# Designing a minibinder against HPr

The target is the phosphocarrier protein HPr from Planococcus.

Target sequence: MAHKKFFITAEEGLHARPAAALVSEANRFESELSLEFKDTKVNMKSILGVMGLGIPTRSDITIHAEGPDEQEAIAGTSALLLEKGMIDADS

Starting binder sequence: SAALKELKEMVADSTLAAKLIEKQYPVPSKKSKDLLKDFKDAIKEAKAEVKADEAGEDEVTAAEVKKMDKKLDKAVMKLVRQLMKEQ

In silico complex, binder last:
């Protein structure tokens, strides 16, 4: 099992547009992927699950991955968050 | 331009959202079908603005991009909330 914490710095938070891209990236991997925000953990491959979280700016989130490509899944979703301006390069 | 690039990304991400929603969930009710159509119509509007700018007929501004972003987000979230009730 692998996991990584992120701090969302995007002004509008993790809203619908970047959420769709993140879900699409997550679906590239065989591993189970979960997105954790506060006390809620959702299937990261589910568009309704991720969009329904309503993650605001300045939020801590954790991505959990378990499976044969779990390290690649963490790396790919990390790169996507950076590409979409959801996190700062230093995070 | 930076505004045009951003609008193109919004179109791509919104199109992807529509595709994922349709792939992952039944859209069974008239209400959810209407909301999906509203979202798709908003995407068409954004696509038309991209095409008009690329043709030199109109110039996409940062203000128009922000307005379209809010419109697309509102439309997809209405659809998402309705589908969550139907699951």
């Amino acid at each position: 099992m692998a996991h990584k914490k992120f701090f969302i710095t995007a002004e509008e938070g993790l809203h619908a547009r970047p959420a769709a891209a993140l879900v699409s990236e997550a679906n590239r991997f065989e591993s189970e992927l979960s997105l954790e925000f506060k006390d809620t953990k959702v299937n990261m491959k589910s568009i309704l699950g991720v969009m329904g979280l309503g993650i605001p700016t300045r939020s801590d989130i954790t991505i959990h991955a378990e499976g044969p490509d779990e390290q690649e899944a963490i790396a790919g979703t990390s790169a996507l968050l950076l590409e979409k301006g959801m996190i700062d390069a230093d995070s | 331009s930076a505004a045009l690039k951003e609008l193109k990304e919004m179109v791509a991400d919104s199109t992807l959202a529509a595709k994922l929603i349709e792939k992952q969930y039944p859209v069974p009710s008239k209400k959810s079908k209407d909301l999906l159509k509203d979202f798709k119509d908003a995407i068409k509007e954004a696509k038309a603005e991209v095409k008009a700018d690329e043709a030199g007929e109109d110039e996409v501004t940062a203000a128009e991009v922000k307005k379209m972003d809010k419109k697309l987000d509102k439309a997809v979230m209405k659809l998402v909330r309705q589908l969550m009730k139907e699951q």

All structures and binding effects here are computed rather than measured, so they may be mistaken.

## Binder helix 1 and the adjoining loop

Should we prioritize M10→L + A17→I when choosing binders to make? Binder M10 rests against target R17, while binder A17 only grazes target A20 and M51.

Result: No particular reason; predicted binding is about the same, so we keep the starting design. L10 still meets target R17, and I17 reaches target A16 and A20. Elsewhere, binder E6 gains a salt bridge to target R17 while binder D13 loses one to target K84. Such gains and losses may cancel.

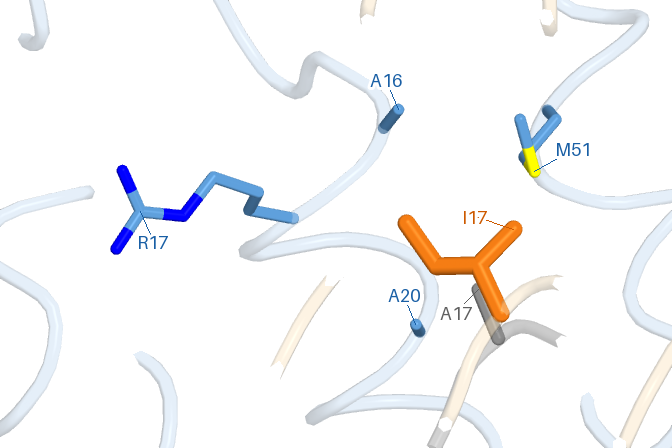
Binder A17→I near target A16, R17, A20 and M51, with the old side chain gray, the new one orange and target residues blue. In every panel, a dashed line is a polar contact in that particular model; the discussion ignores those that don't recur across predictions.

Does D13→M + L16→H + V80→W show enhanced affinity over the starting design? Binder D13 lies against target R17 and pairs with target K84, L16 touches target S24, and V80, on helix 3, meets target L48 and M51.

Result: No, predicted affinity is greatly diminished. The mutant cannot be placed reliably on the target. Losing a charge pair or adding a bulky ring could be responsible, but we cannot separate the mutations.

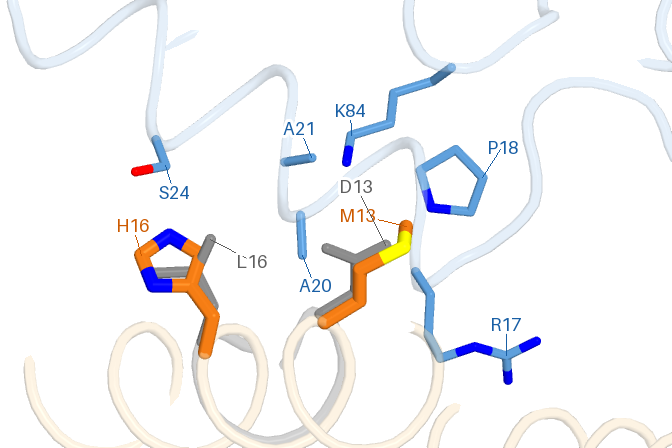
Binder D13→M + L16→H near target R17, S24 and K84.

Is Y25→N likely to make the binder stickier? Y25, in the loop after helix 1, hydrogen-bonds to target S46 and leans on target I47 and L48.

Result: Yes, it is predicted to be stickier, and becomes the best design so far. N25 gives up those interactions and merely brushes target L48, so the contacts do not explain the gain.

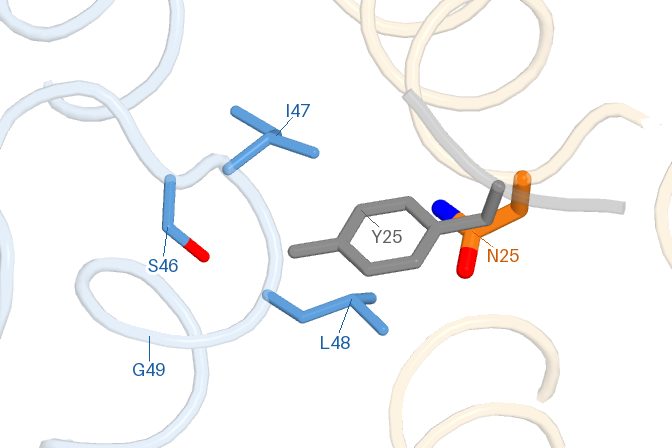
Binder Y25→N near target S46, I47 and L48.

Is binding enhanced by L20→M + M77→W? Binder L20 nestles against target V23, S24 and I47, while M77, on helix 3, hardly reaches target A16 and M51.

Result: No, modelled binding is sharply diminished. M20 loses target I47, and W77 gains nothing for its size. Binder V76 also parts from target M51, and binder M84 from target L48. Either mutation may disturb how the helices sit on this hydrophobic surface.

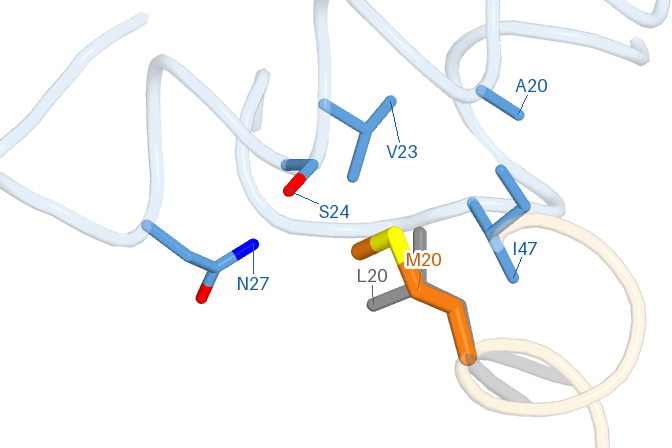
Binder L20→M near target V23, S24 and I47.

How does D13→S + A17→L + I21→V change affinity? Binder D13 engages target R17 and K84, A17 skims target A20 and M51, and I21 sits against target I47.

Result: The prediction is that it lowers it. L17 reaches target A16, A20 and I47, but S13 cannot form the salt bridge and the shorter V21 nearly loses target I47. These and other losses may outweigh the new packing.

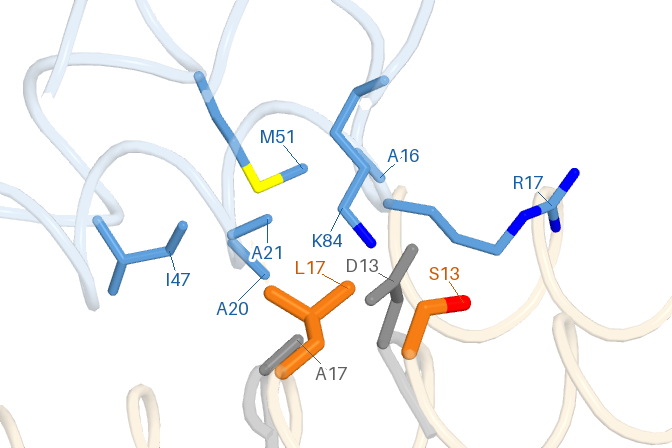
Binder A17→L + D13→S near target A16, R17, A20, I47 and K84.

## Around target L48 and R17

Should we prioritize A42→L + L72→T + M84→L? Binder A42, on helix 2, and L72, on helix 3, make no lasting contact with the target; M84 covers target L48 and G52.

Result: Yes; predicted binding rises, and all three mutations join N25 in the best design so far. L84 keeps only target L48, which binder N25 now also rests on. Binder E6 and D13 gain salt bridges to target R17. The helices may settle differently, though no single mutation can take the credit.

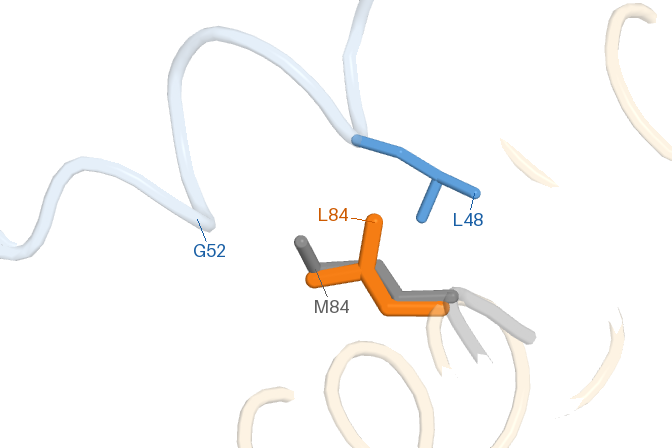
Binder M84→L near target L48 and G52.

Does D13→E show enhanced affinity over the best design so far? Binder D13 now forms salt bridges with both target R17 and K84.

Result: No, computed affinity is comparable, and D13 stays. E13 makes the same contacts, suggesting that these flexible, positively charged partners accommodate an acid of either length.

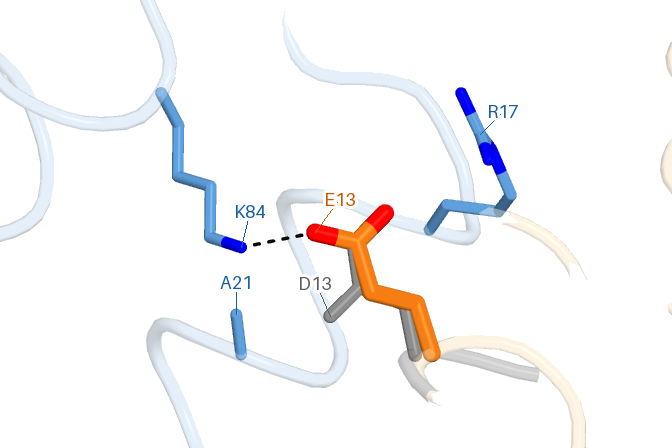
Binder D13→E near target R17, A21 and K84.

Is S14→L + D73→E likely to make the binder stickier? Binder S14 scarcely meets target R17, and D73 hydrogen-bonds to the backbone of target A16.

Result: Yes, it is expected to be stickier, and both mutations are carried forward. L14 lies against target R17, although binder D69 stops packing there. E73 keeps the hydrogen bond and also presses on target A16. Extra nonpolar contact plausibly helps, from either mutation or both.

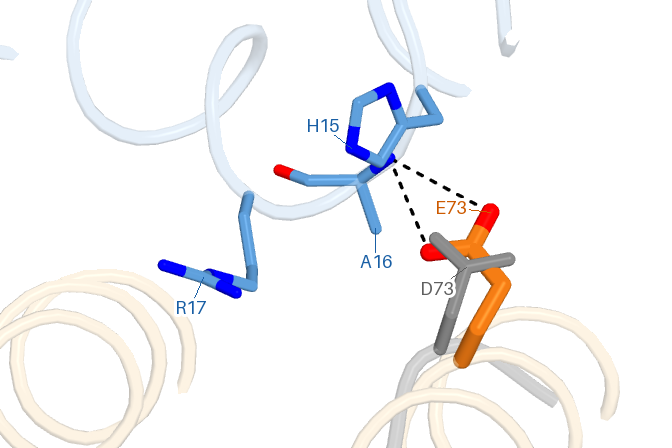
Binder D73→E near target H15, A16 and R17.

## Hydrogen bonds to the target backbone

Is binding enhanced by Q24→V? Binder Q24 hydrogen-bonds to the backbone of target K45 and I47, and also rests against the latter.

Result: No, predicted binding is diminished. V24 touches target L48, but its side chain cannot form hydrogen bonds, and binder L20, N25 and M77 each lose some packing. A small hydrophobic contact seems a poor substitute for a polar anchor.

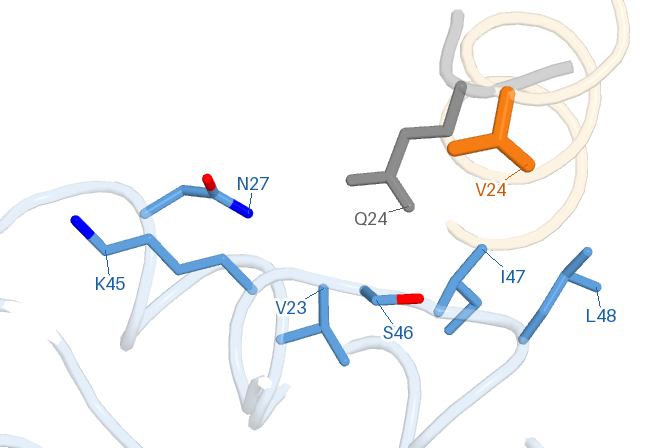
Binder Q24→V near target K45, I47 and L48.

How does E73→K + L83→M change affinity? Binder E73 holds target A16 by hydrogen bonding and packing, and L83 leans on target L48.

Result: It lowers computed affinity considerably. K73 leaves target A16 for a salt bridge with target E12, M83 stays on target L48, and binder M77 slips off target M51. The lost hydrogen bond is a suspect, but this mutant alone cannot divide the blame.

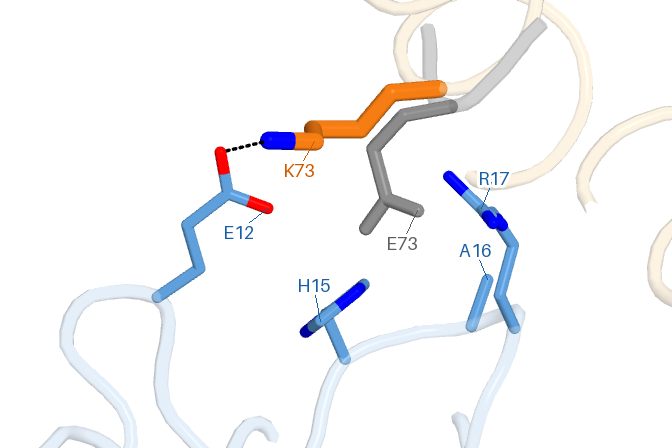
Binder E73→K near target E12, H15 and A16.

Should we prioritize L4→E + D13→E + E73→Q? Binder L4 has no persistent target partner, D13 pairs with target R17 and K84, and E73 holds target A16.

Result: No particular reason; predicted binding is essentially unchanged, and none of these mutations is kept. E4 finds no steady partner and E13 preserves the salt bridges. Q73 packs less but retains the backbone hydrogen bond, hinting that this bond matters more than a negative charge there.

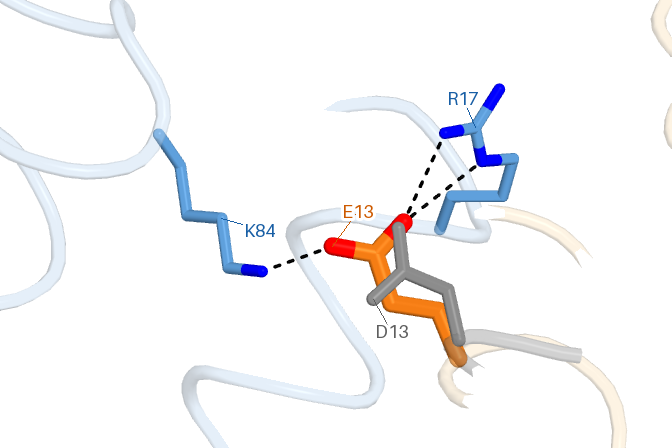
Binder D13→E near target R17 and K84.

## The patch at target L48, M51 and G52

Does V80→W show enhanced affinity over the best design so far? Binder V80 is tucked against target L48 and M51.

Result: No, predicted affinity is greatly diminished. W80 keeps both partners, reaches target G52 and even hydrogen-bonds to the backbone of target L48. However, binder N25 and L84 lose target L48, and binder M77 loses target M51. The large ring probably props the surfaces apart, gaining contacts at its neighbors' expense.

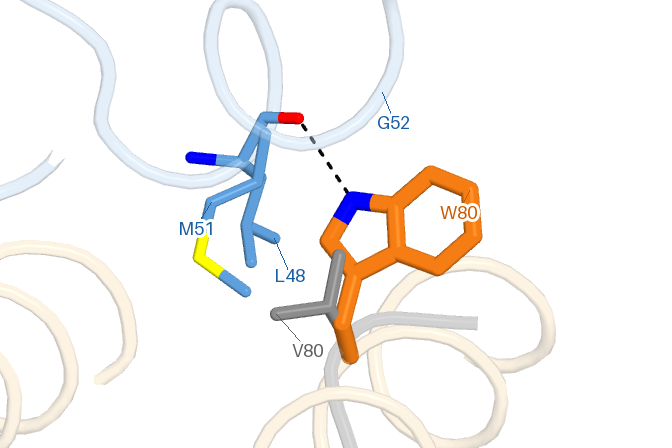
Binder V80→W near target L48, M51 and G52.

Is L14→D + V80→L likely to make the binder stickier? Binder L14 lies along target R17, while V80 meets target L48 and M51.

Result: No, it is predicted to be far less sticky, and no dependable bound arrangement emerges. An acid beside arginine looks attractive, but it removes nonpolar surface, and leucine may crowd the valine's site. Either explanation remains a guess.

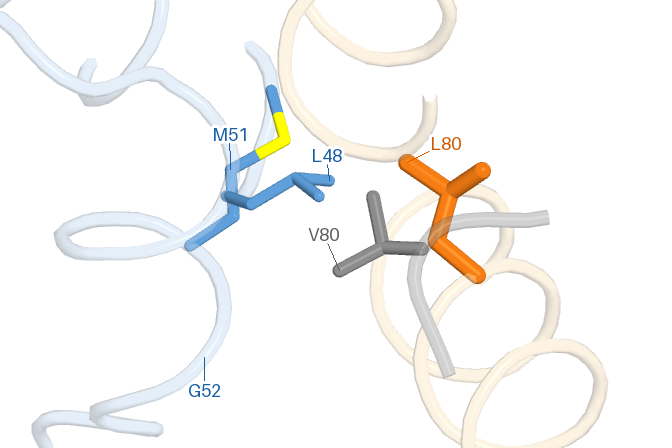
Binder V80→L, laid onto the earlier design's pose, near target L48, M51 and G52.

## Along binder helices 1 and 3

Is binding enhanced by L16→F? Binder L16 touches target S24.

Result: No, modelled binding is diminished. F16 still touches that serine, but binder L20 loses target A20 and S24, and binder D13 loses its bridge to target K84. The rigid ring may nudge helix 1 out of place.

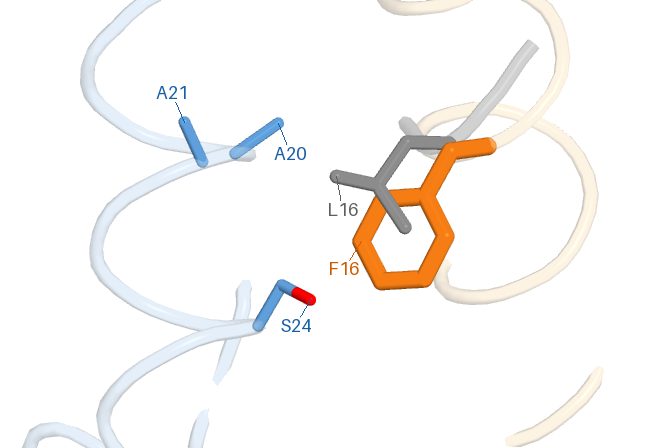
Binder L16→F near target A20, A21 and S24.

How does E73→K by itself change affinity? Recall that binder E73 rests on target A16 and hydrogen-bonds to its backbone.

Result: It is predicted to lower it. K73 again pairs with target E12, and binder M77 again loses target M51. Unlike aspartate, glutamate and glutamine, charged lysine cannot accept a hydrogen bond, and its salt bridge apparently does not compensate. The drop is smaller than with L83→M included, suggesting that methionine adds a cost the contacts do not explain.

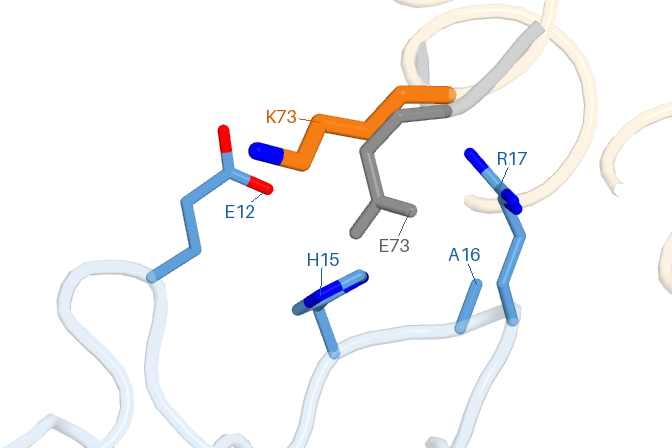
Binder E73→K near target E12, H15, A16 and R17.

Should we prioritize E9→D + L83→K + L84→F? Binder E9 only brushes target R17, while L83 and L84 both lie against target L48.

Result: No, deprioritize it; predicted binding falls steeply. D9 remains peripheral, K83 and F84 still meet target L48, and F84 adds target G52, but binder M77 loses target M51. A charge beside this hydrophobic patch, a bulky ring, or both may be responsible.

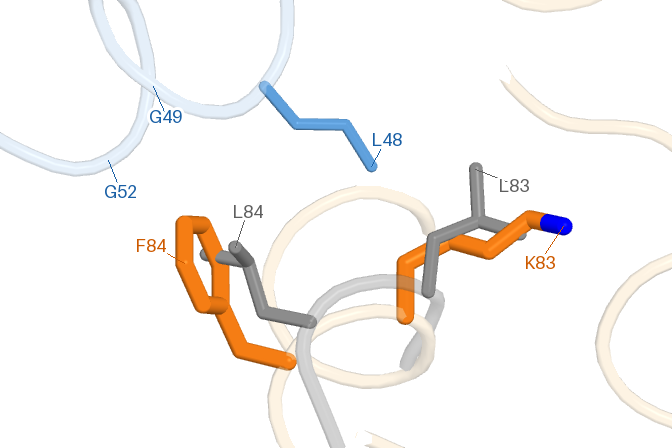
Binder L83→K + L84→F near target L48, G49 and G52.

## The whole interface

The best design overall carries S14→L + Y25→N + A42→L + L72→T + D73→E + M84→L. It is predicted to bind far better than the starting design, with a confidently modelled interface.

Final binder sequence: SAALKELKEMVADLTLAAKLIEKQNPVPSKKSKDLLKDFKDLIKEAKAEVKADEAGEDEVTAAEVKKMDKKTEKAVMKLVRQLLKEQ

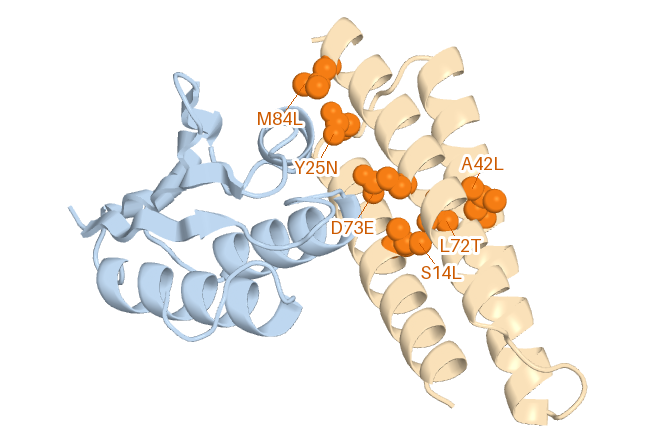
The final complex, with the target pale blue, the binder pale orange and side chains that differ from the start as orange spheres.

So what does HPr want from a binder? Around target R17, the predictions favor a mixture of acids and nonpolar side chains. Binder E6, D13 and D69 supply salt bridges, while M10 and L14 supply packing. Binder position 13 also reaches target K84, and either aspartate or glutamate serves.

The predictions also favor polar anchors to the target backbone: glutamine at binder position 24 for target K45 and I47, and a hydrogen-bond acceptor such as glutamate or glutamine at binder position 73 for target A16. In the binder's loop, asparagine is preferred to tyrosine at position 25.

Nonpolar side chains of moderate size carry the rest. Binder L16, L20 and I21 cover target A20, V23, S24 and I47 between them, while binder M77, V80, L83 and L84 cover target L48 and M51.

And what should we avoid? The clearest predicted penalties come from tryptophan at binder position 80, phenylalanine at 16, valine at 24 and lysine at 73. Replacing binder L83 also looks risky, though it is only tried in combination. On this surface, the predictions favor side chains that preserve the backbone hydrogen bonds and let their neighbors stay seated.